Replacements in an antibody against a DUF5659 protein

The target is a DUF5659 domain-containing protein from Bacillaceae: MSVNNIKNQLKTLCYYNNCEITHTFSKDGHPFLKVCCLKNTKTLQVTFVACQTIEYYEDVTKAASIIEKLINE

The starting antibody Fv, numbered sequentially along each chain: VH: QVQLVQSGAEVKKPGASVKVSCKAFGYTFTDSGIHWVRQAPGQGLEWVGWILIRYGKTNYAQKFQGRVTMTRDTSISTAYMELSRLRSDDTAVYYCARPSEDNPGDMIWGQGTMVTVSS VL: DIQMTQSPSSVSASVGDRVTIACRASESIYDELNWYQQRPGKAPQLLIYAASNLQSGVPSRFSGSGSGTDFTLTINSLQPEDFATYYCQQNVRGKFTFGGGTKLEIK

The two are predicted to dock like this:
Amino acid sequence: MSVNNIKNQLKTLCYYNNCEITHTFSKDGHPFLKVCCLKNTKTLQVTFVACQTIEYYEDVTKAASIIEKLINE
Amino acid sequence: QVQLVQSGAEVKKPGASVKVSCKAFGYTFTDSGIHWVRQAPGQGLEWVGWILIRYGKTNYAQKFQGRVTMTRDTSISTAYMELSRLRSDDTAVYYCARPSEDNPGDMIWGQGTMVTVSS
Amino acid sequence: DIQMTQSPSSVSASVGDRVTIACRASESIYDELNWYQQRPGKAPQLLIYAASNLQSGVPSRFSGSGSGTDFTLTINSLQPEDFATYYCQQNVRGKFTFGGGTKLEIK
């Protein structure tokens, strides 16, 4: 999945930013990351599904780059 | 039923290494990560790191970076934590834990492994 | 790594008292703060998740509040079983960090 496609998906999450919409990114056919945008913000919450730790990103471009790298490692 | 069973107590000299095992039962081992947490006698909980079992990806607390290695063997559903260059303040009970399916903050804990480092 | 400062380190109280325990993060952790209870020789048990949500099976005398950097656990009307050690724990930036703990002792 390209970084531009990820970036567009993240922008859609922040357009619908009430944390009721969560996007799951898969790695090798398994759920890997869950992403939502915090209500009334442009802050992306990224959760590692297996260990349940969280990272926050204020910048969609930075988040998309990091997600692309993690998925394709 | 989900269960984590750890290896037995260890006594080590300063400068040695210890490797603690954590065997998983009752779930698909590769579906969850494993956290390692330690507690020195009479002291607080201290997070050591995690491993994503499926991928072997690790993340360590900065304090342990360079001294800890977390691995797994998926053929026997077992996670490992190795701590090197031991010193007396590494004396602690070491726990493995995984997030529960119902609430990830509600961890399923192993029984703990006492590691004693003494001269 | 994010530092978690927990205060007080110990408190003496009587059954029926109200106790408040504070936890401060070195940077914003949003609402990603859990509270755990640990009895001697036992694994920690989750009390509160996401700062203010009561875990299933936990008595309503426990409550949590706060967001950002400053968080509080409150125990109303202490019971004998509440004398234990309490830890806050954060899970942002891809890691866990525990507070130093608060030992709650019977007066």

All structures and effects on binding here are a prediction model's presumably reasonable guesses, not measurements.

What happens with light-chain D31N+V92I, where Asp31 has no steady contact and Val92 rests against target Tyr56? Predicted affinity increases, and this mutant becomes the parent. Ile92 keeps that contact and Asn31 grazes the same ring, while heavy-chain Pro104 eases off target Gln52. A larger hydrophobic side chain or the lost negative charge may help.

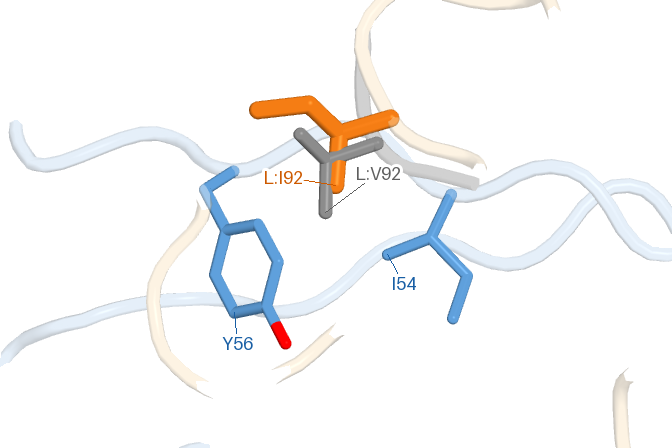
Light-chain V92I, with the old side chain in gray, the new in orange, and target Ile54 and Tyr56 in blue. Here and below, any dashes link polar atoms that lie close in one sampled model; the text goes by what most predictions agree on, which may be fewer bonds.

Heavy-chain Arg54 lies against target His30 and hydrogen-bonds to it, while light-chain Tyr30 touches target Thr43 and Tyr56 and hydrogen-bonds to Glu58. What follows from heavy-chain R54S + light-chain Y30F? Computed binding falls sharply, and the model finds no reliable pose. Losing hydrogen bonds at two separate sites may be the cause.

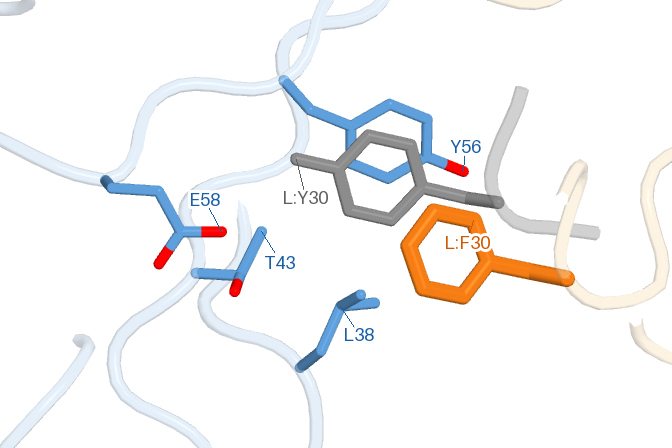
Light-chain Y30F with target Leu38, Thr43, Tyr56 and Glu58.

How about heavy-chain H35Y + light-chain G94H, when His35 hydrogen-bonds to the backbone of target Cys51 and the Gly94 backbone to target Glu55? The pair is predicted to be deleterious. Tyr35 keeps its bond and His94 reaches target Phe48 and Thr53, but heavy-chain Trp50 and Leu52 lose contact with target Cys51 and Ala50, respectively. The added bulk may displace them.

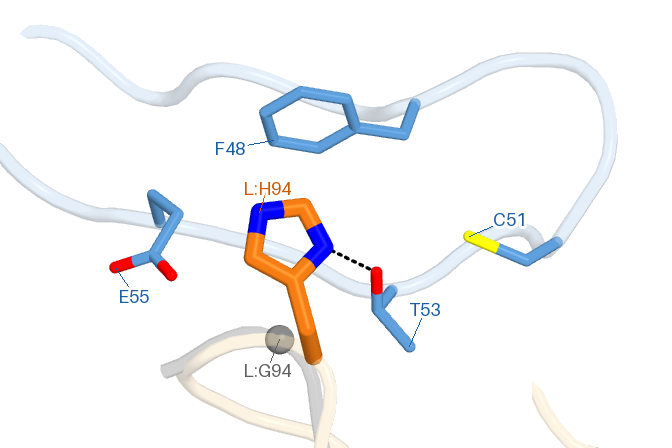
Light-chain G94H with target Phe48, Cys51, Thr53 and Glu55.

Light-chain Glu32 hydrogen-bonds to target Gln45 and Tyr56 and touches Ile54, whereas light-chain Lys95 only brushes target Thr53. What does E32W+K95T do? It is predicted to weaken binding. Thr95 stays peripheral, and Trp32 keeps the same neighbors but loses the Gln45 bond. Its large ring may crowd light-chain Tyr30, which leaves target Thr43.

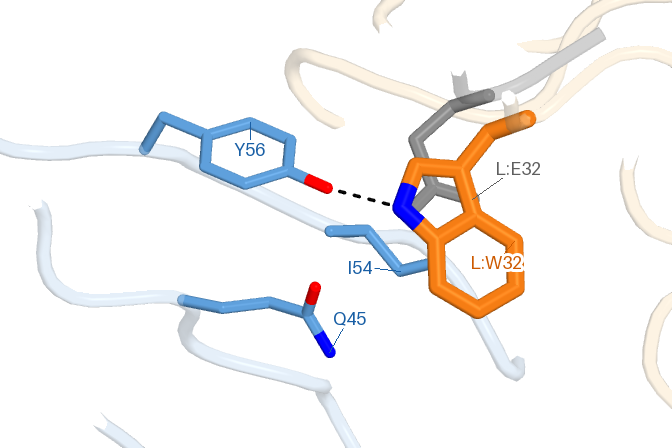
Light-chain E32W with target Gln45, Ile54 and Tyr56.

What of heavy-chain R54K + light-chain Y30S, changing the partners of target His30 and Glu58? Predicted affinity decreases greatly, with no dependable pose. Lysine keeps the charge but lacks arginine's flat, hydrogen-bonding tip, and serine has no ring, so both sites may suffer.

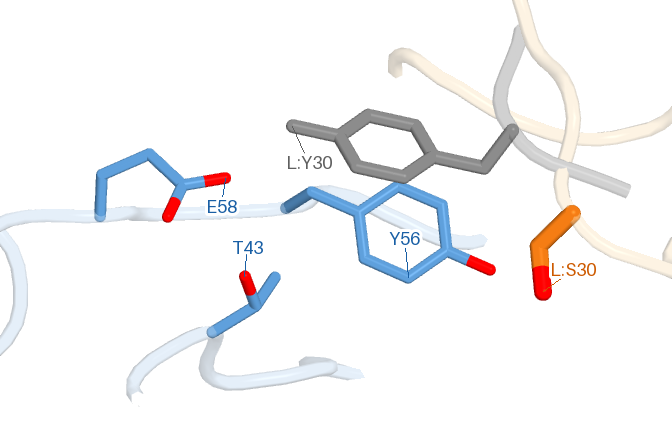
Light-chain Y30S with target Thr43, Tyr56 and Glu58.

And if those same partners undergo heavy-chain R54G + light-chain Y30D? The mutant is far less likely to bind, by the model, and its placement is uncertain. Glycine offers target His30 no side chain, and aspartate might repel target Glu58.

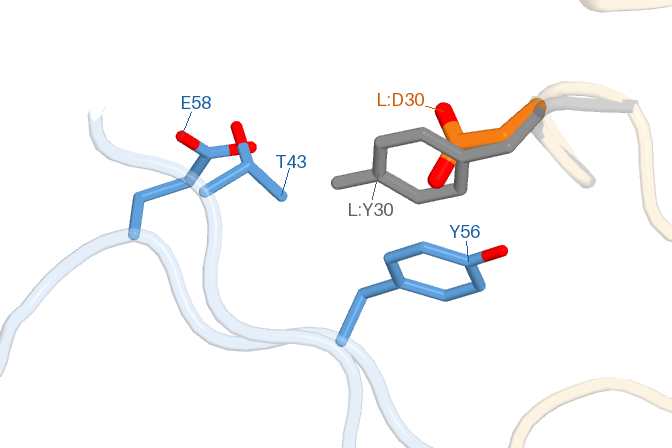
Light-chain Y30D, laid onto the parent's pose, with target Thr43, Tyr56 and Glu58.

How does heavy-chain R54S + light-chain G94R fare, given the bonds from Arg54 to target His30 and from Gly94 to target Glu55? Computed binding goes down. Arg94 gains a salt bridge to Glu55 and contacts with target Phe48 and Tyr57, but Ser54 holds nothing steadily. The new contacts apparently cannot repay the loss of the arginine, the glycine or both.

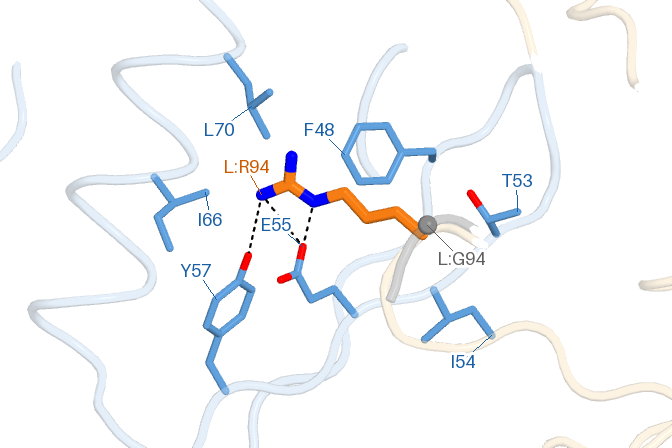
Light-chain G94R with target Phe48, Ile54, Glu55 and Tyr57.

Heavy-chain Leu52 sits against target Ala50 and Cys51, near the Arg54 contact with target His30. Where does heavy-chain L52M+R54L lead? Predicted affinity decreases. Met52 shifts to target Phe32 and Phe48, and Leu54 touches His30 without a hydrogen bond, suggesting that packing there may not be enough.

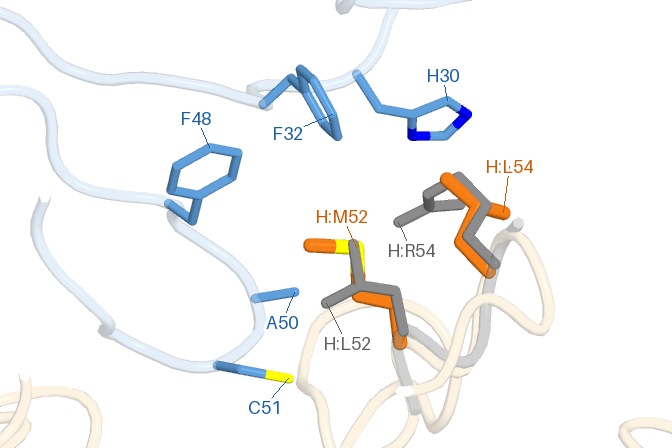
Heavy-chain L52M+R54L with target His30, Phe32, Phe48, Ala50 and Cys51.

Light-chain Tyr30 and Glu32 both touch target Tyr56, and they bond to target Glu58 and Gln45, respectively. What comes of Y30M+E32H? It is predicted to be roughly neutral, so the parent stays. Met30 meets target Leu38 and Tyr56, and His32 touches Ile54 and bonds to Tyr56. The Glu58 and Gln45 bonds seem dispensable here, unless a gain masks a loss.

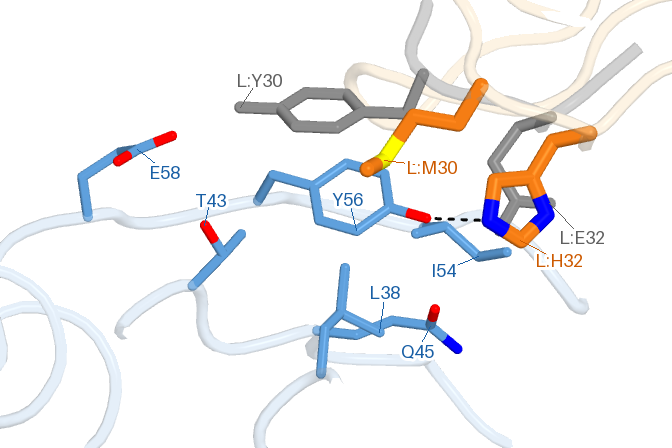
Light-chain Y30M+E32H with target Leu38, Gln45, Ile54, Tyr56 and Glu58.

Light-chain Asn91 and Arg93 pair backbone to backbone with target Ile54, and the Asn91 side chain bonds to the backbone of target Gln52. What does N91S+R93H bring? It is predicted to weaken binding. The pairing survives and His93 bonds to target Glu55, but the Gln52 bond and several other contacts disappear. Serine is probably too short to stand in for asparagine.

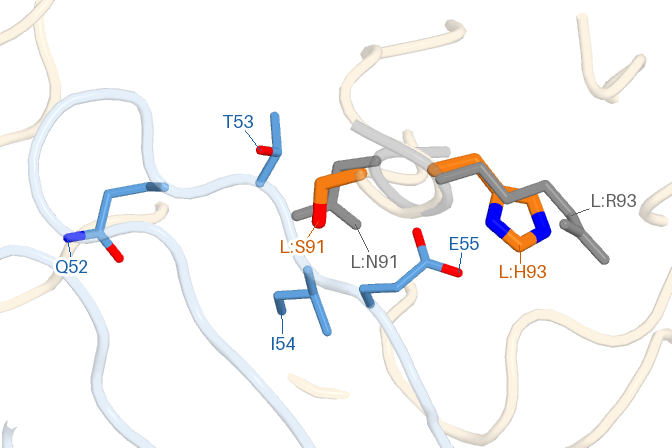
Light-chain N91S+R93H with target Gln52, Thr53, Ile54 and Glu55.

What about heavy-chain H35N+K57H, where His35 bonds to the backbone of target Cys51 and Lys57 forms a salt bridge with target Glu73? Computed binding drops steeply, leaving no trustworthy pose. The shorter asparagine and the mostly uncharged histidine may forfeit both interactions.

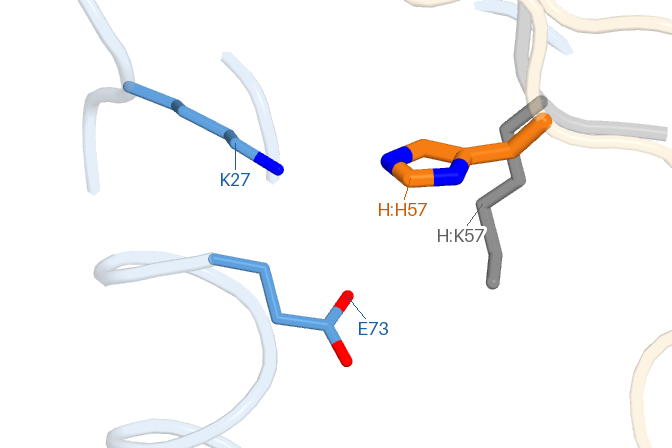
Heavy-chain K57H with target Lys27 and Glu73.

How does heavy-chain L52I+R54K compare, with Leu52 starting on target Ala50 and Cys51, and Arg54 on target His30? It is predicted to be deleterious. Ile52 retains only Ala50, and Lys54 leaves His30 for target Asp28. Positive charge alone seems not to reproduce what arginine does.

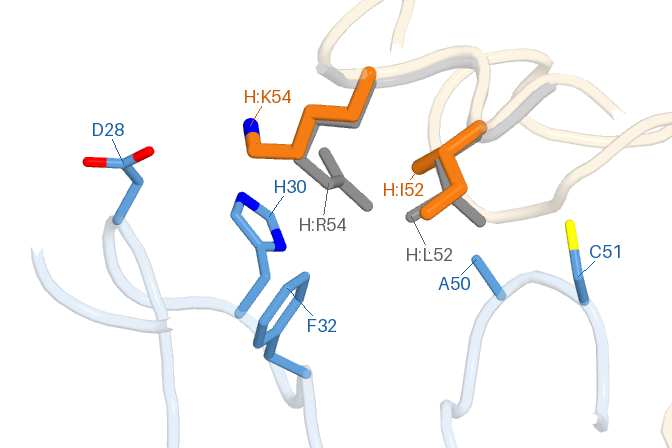
Heavy-chain L52I+R54K with target Asp28, His30, Ala50 and Cys51.

What if light-chain Y30N+E32A shortens the residues that touch target Tyr56 and bond to Glu58 and Gln45? Computed binding goes up, making this the new parent. Asn30 and Ala32 both touch Tyr56, but the hydrogen bonds from these positions are gone, so the contacts do not explain the gain. Perhaps alanine avoids the cost of partly burying a charged or bulky side chain.

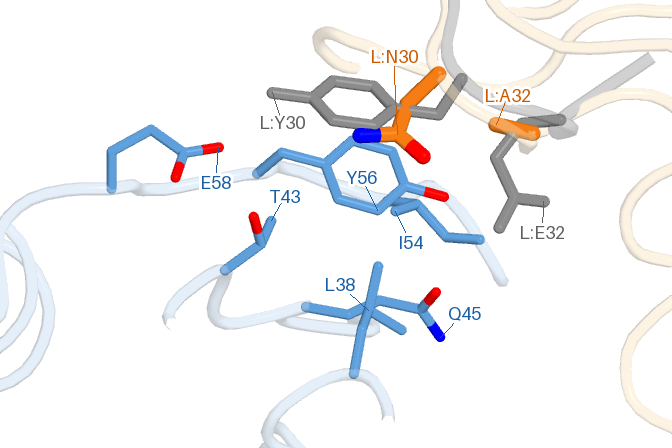
Light-chain Y30N+E32A with target Thr43, Gln45, Ile54, Tyr56 and Glu58.

Heavy-chain Trp50 leans on target Cys51, and light-chain Lys95 skims target Thr53. What is the effect of heavy-chain W50F + light-chain K95V? The mutant is less likely to bind, by the model. Phe50 touches both Cys51 and Thr53, and Val95 remains marginal, so the contacts offer no clear reason.

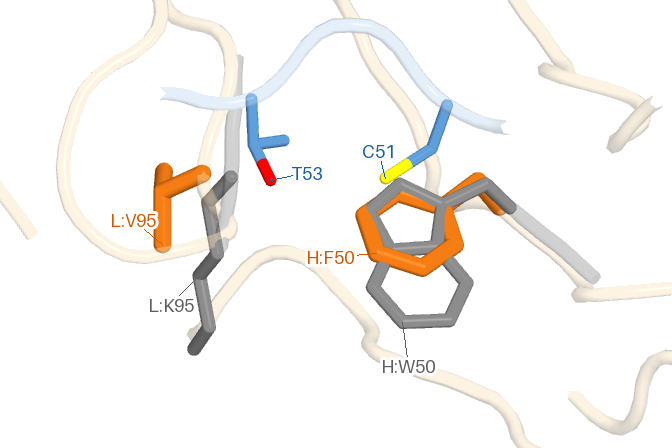
Heavy-chain W50F + light-chain K95V with target Cys51 and Thr53.

What does heavy-chain R54E+P104I do, when Arg54 holds target His30 and Pro104 hardly reaches target Gln52? Predicted affinity decreases. Ile104 settles against Gln52, but Glu54 loses His30 and lies near target Asp28. The lost bond and the repulsion between like charges probably outweigh the added packing.

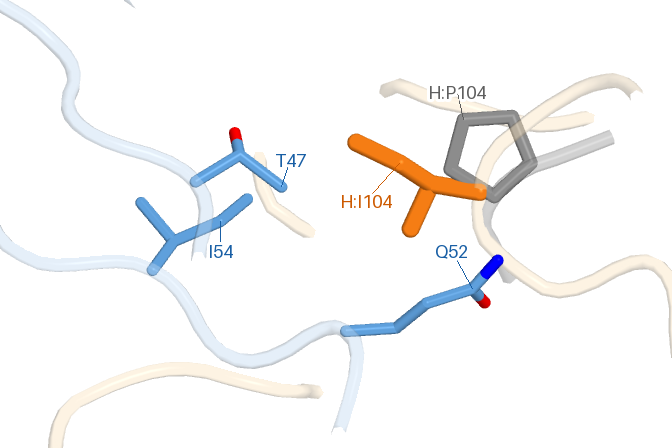
Heavy-chain P104I with target Thr47, Gln52 and Ile54.

In this parent, light-chain Gly94 only grazes target Thr53 and Glu55, while heavy-chain Arg54 still bonds to target His30. What about heavy-chain R54G + light-chain G94D? It is predicted to be strongly deleterious. Gly54 has no steady contact, Asp94 scarcely meets Thr53, and heavy-chain Asp31 takes over His30. That may be a poor substitute, and an acid near Glu55 could add to the cost.

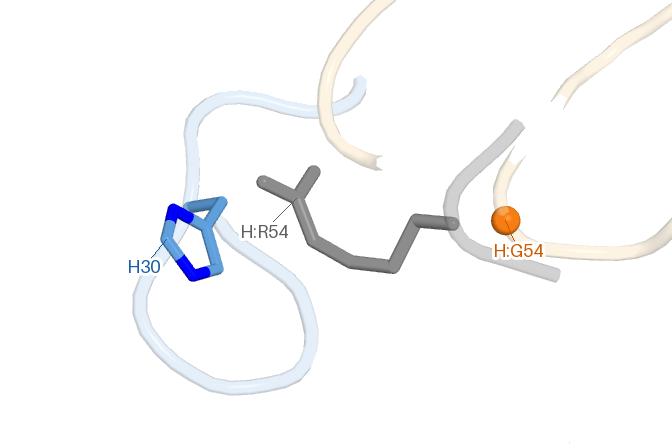
Heavy-chain R54G with target His30.

How does heavy-chain L52D + light-chain N30Y turn out, with Leu52 on target Ala50 and Cys51, and Asn30 on target Tyr56? It is predicted to strengthen binding and becomes the parent. Asp52 makes little contact, but the restored Tyr30 spans target Leu38, Thr43 and Tyr56 and bonds to Glu58, while light-chain Asn31 gains a bond to Tyr56. The ring's broad contact is a plausible reason, though neither replacement is tested alone.

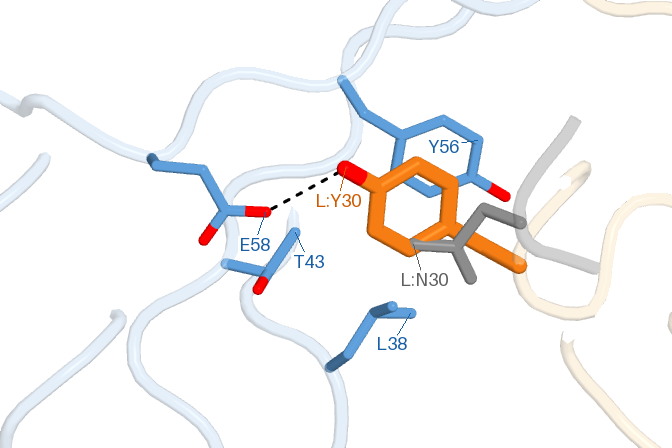
Light-chain N30Y with target Leu38, Thr43, Tyr56 and Glu58.

What results from heavy-chain R54E + light-chain I92L, at the contacts with target His30 and Tyr56, respectively? Computed binding goes down. Leu92 adds contact with target Ile54, but Glu54 only brushes His30, and light-chain Asn31 loses its bond to Tyr56. The missing hydrogen bonds likely matter more than the extra packing.

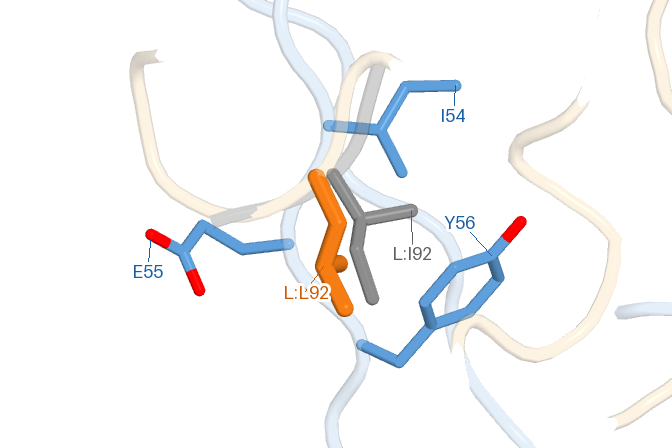
Light-chain I92L with target Ile54, Glu55 and Tyr56.

The best design carries heavy-chain L52D and light-chain D31N+E32A+V92I, and by the model it is far more likely to bind than the starting antibody: VH: QVQLVQSGAEVKKPGASVKVSCKAFGYTFTDSGIHWVRQAPGQGLEWVGWIDIRYGKTNYAQKFQGRVTMTRDTSISTAYMELSRLRSDDTAVYYCARPSEDNPGDMIWGQGTMVTVSS VL: DIQMTQSPSSVSASVGDRVTIACRASESIYNALNWYQQRPGKAPQLLIYAASNLQSGVPSRFSGSGSGTDFTLTINSLQPEDFATYYCQQNIRGKFTFGGGTKLEIK

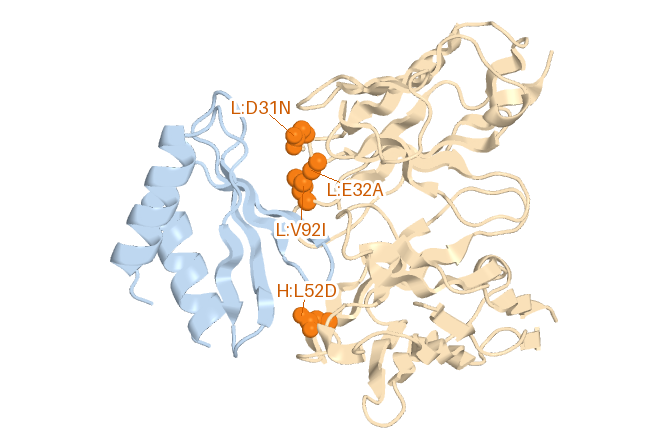
The final complex, with the target in pale blue, the antibody in pale orange, and side chains that differ from the start as orange spheres.

What, then, does this target want? The predictions favor a core of backbone pairing, from heavy-chain Gly33 to target Ala50 and from light-chain Asn91 and Arg93 to target Ile54. Around it, they favor heavy-chain His35 and light-chain Asn91, whose polar side chains reach the target backbone, and the broad ring of heavy-chain Trp50 on target Cys51. At target His30 they favor heavy-chain Arg54, which both packs and hydrogen-bonds. Every mutant lacking it has lower predicted affinity, though each also carries a second replacement.

Around target Tyr56, the favored light-chain combination is aromatic Tyr30, neutral polar Asn31, small Ala32 and branched hydrophobic Ile92. Light-chain position 30 tolerates some alternatives, and heavy-chain position 52 need not be hydrophobic. With the same caution about paired replacements, the predictions argue against tryptophan at light-chain position 32, bulk or charge in place of light-chain Gly94, and an acid at heavy-chain position 54, near target Asp28.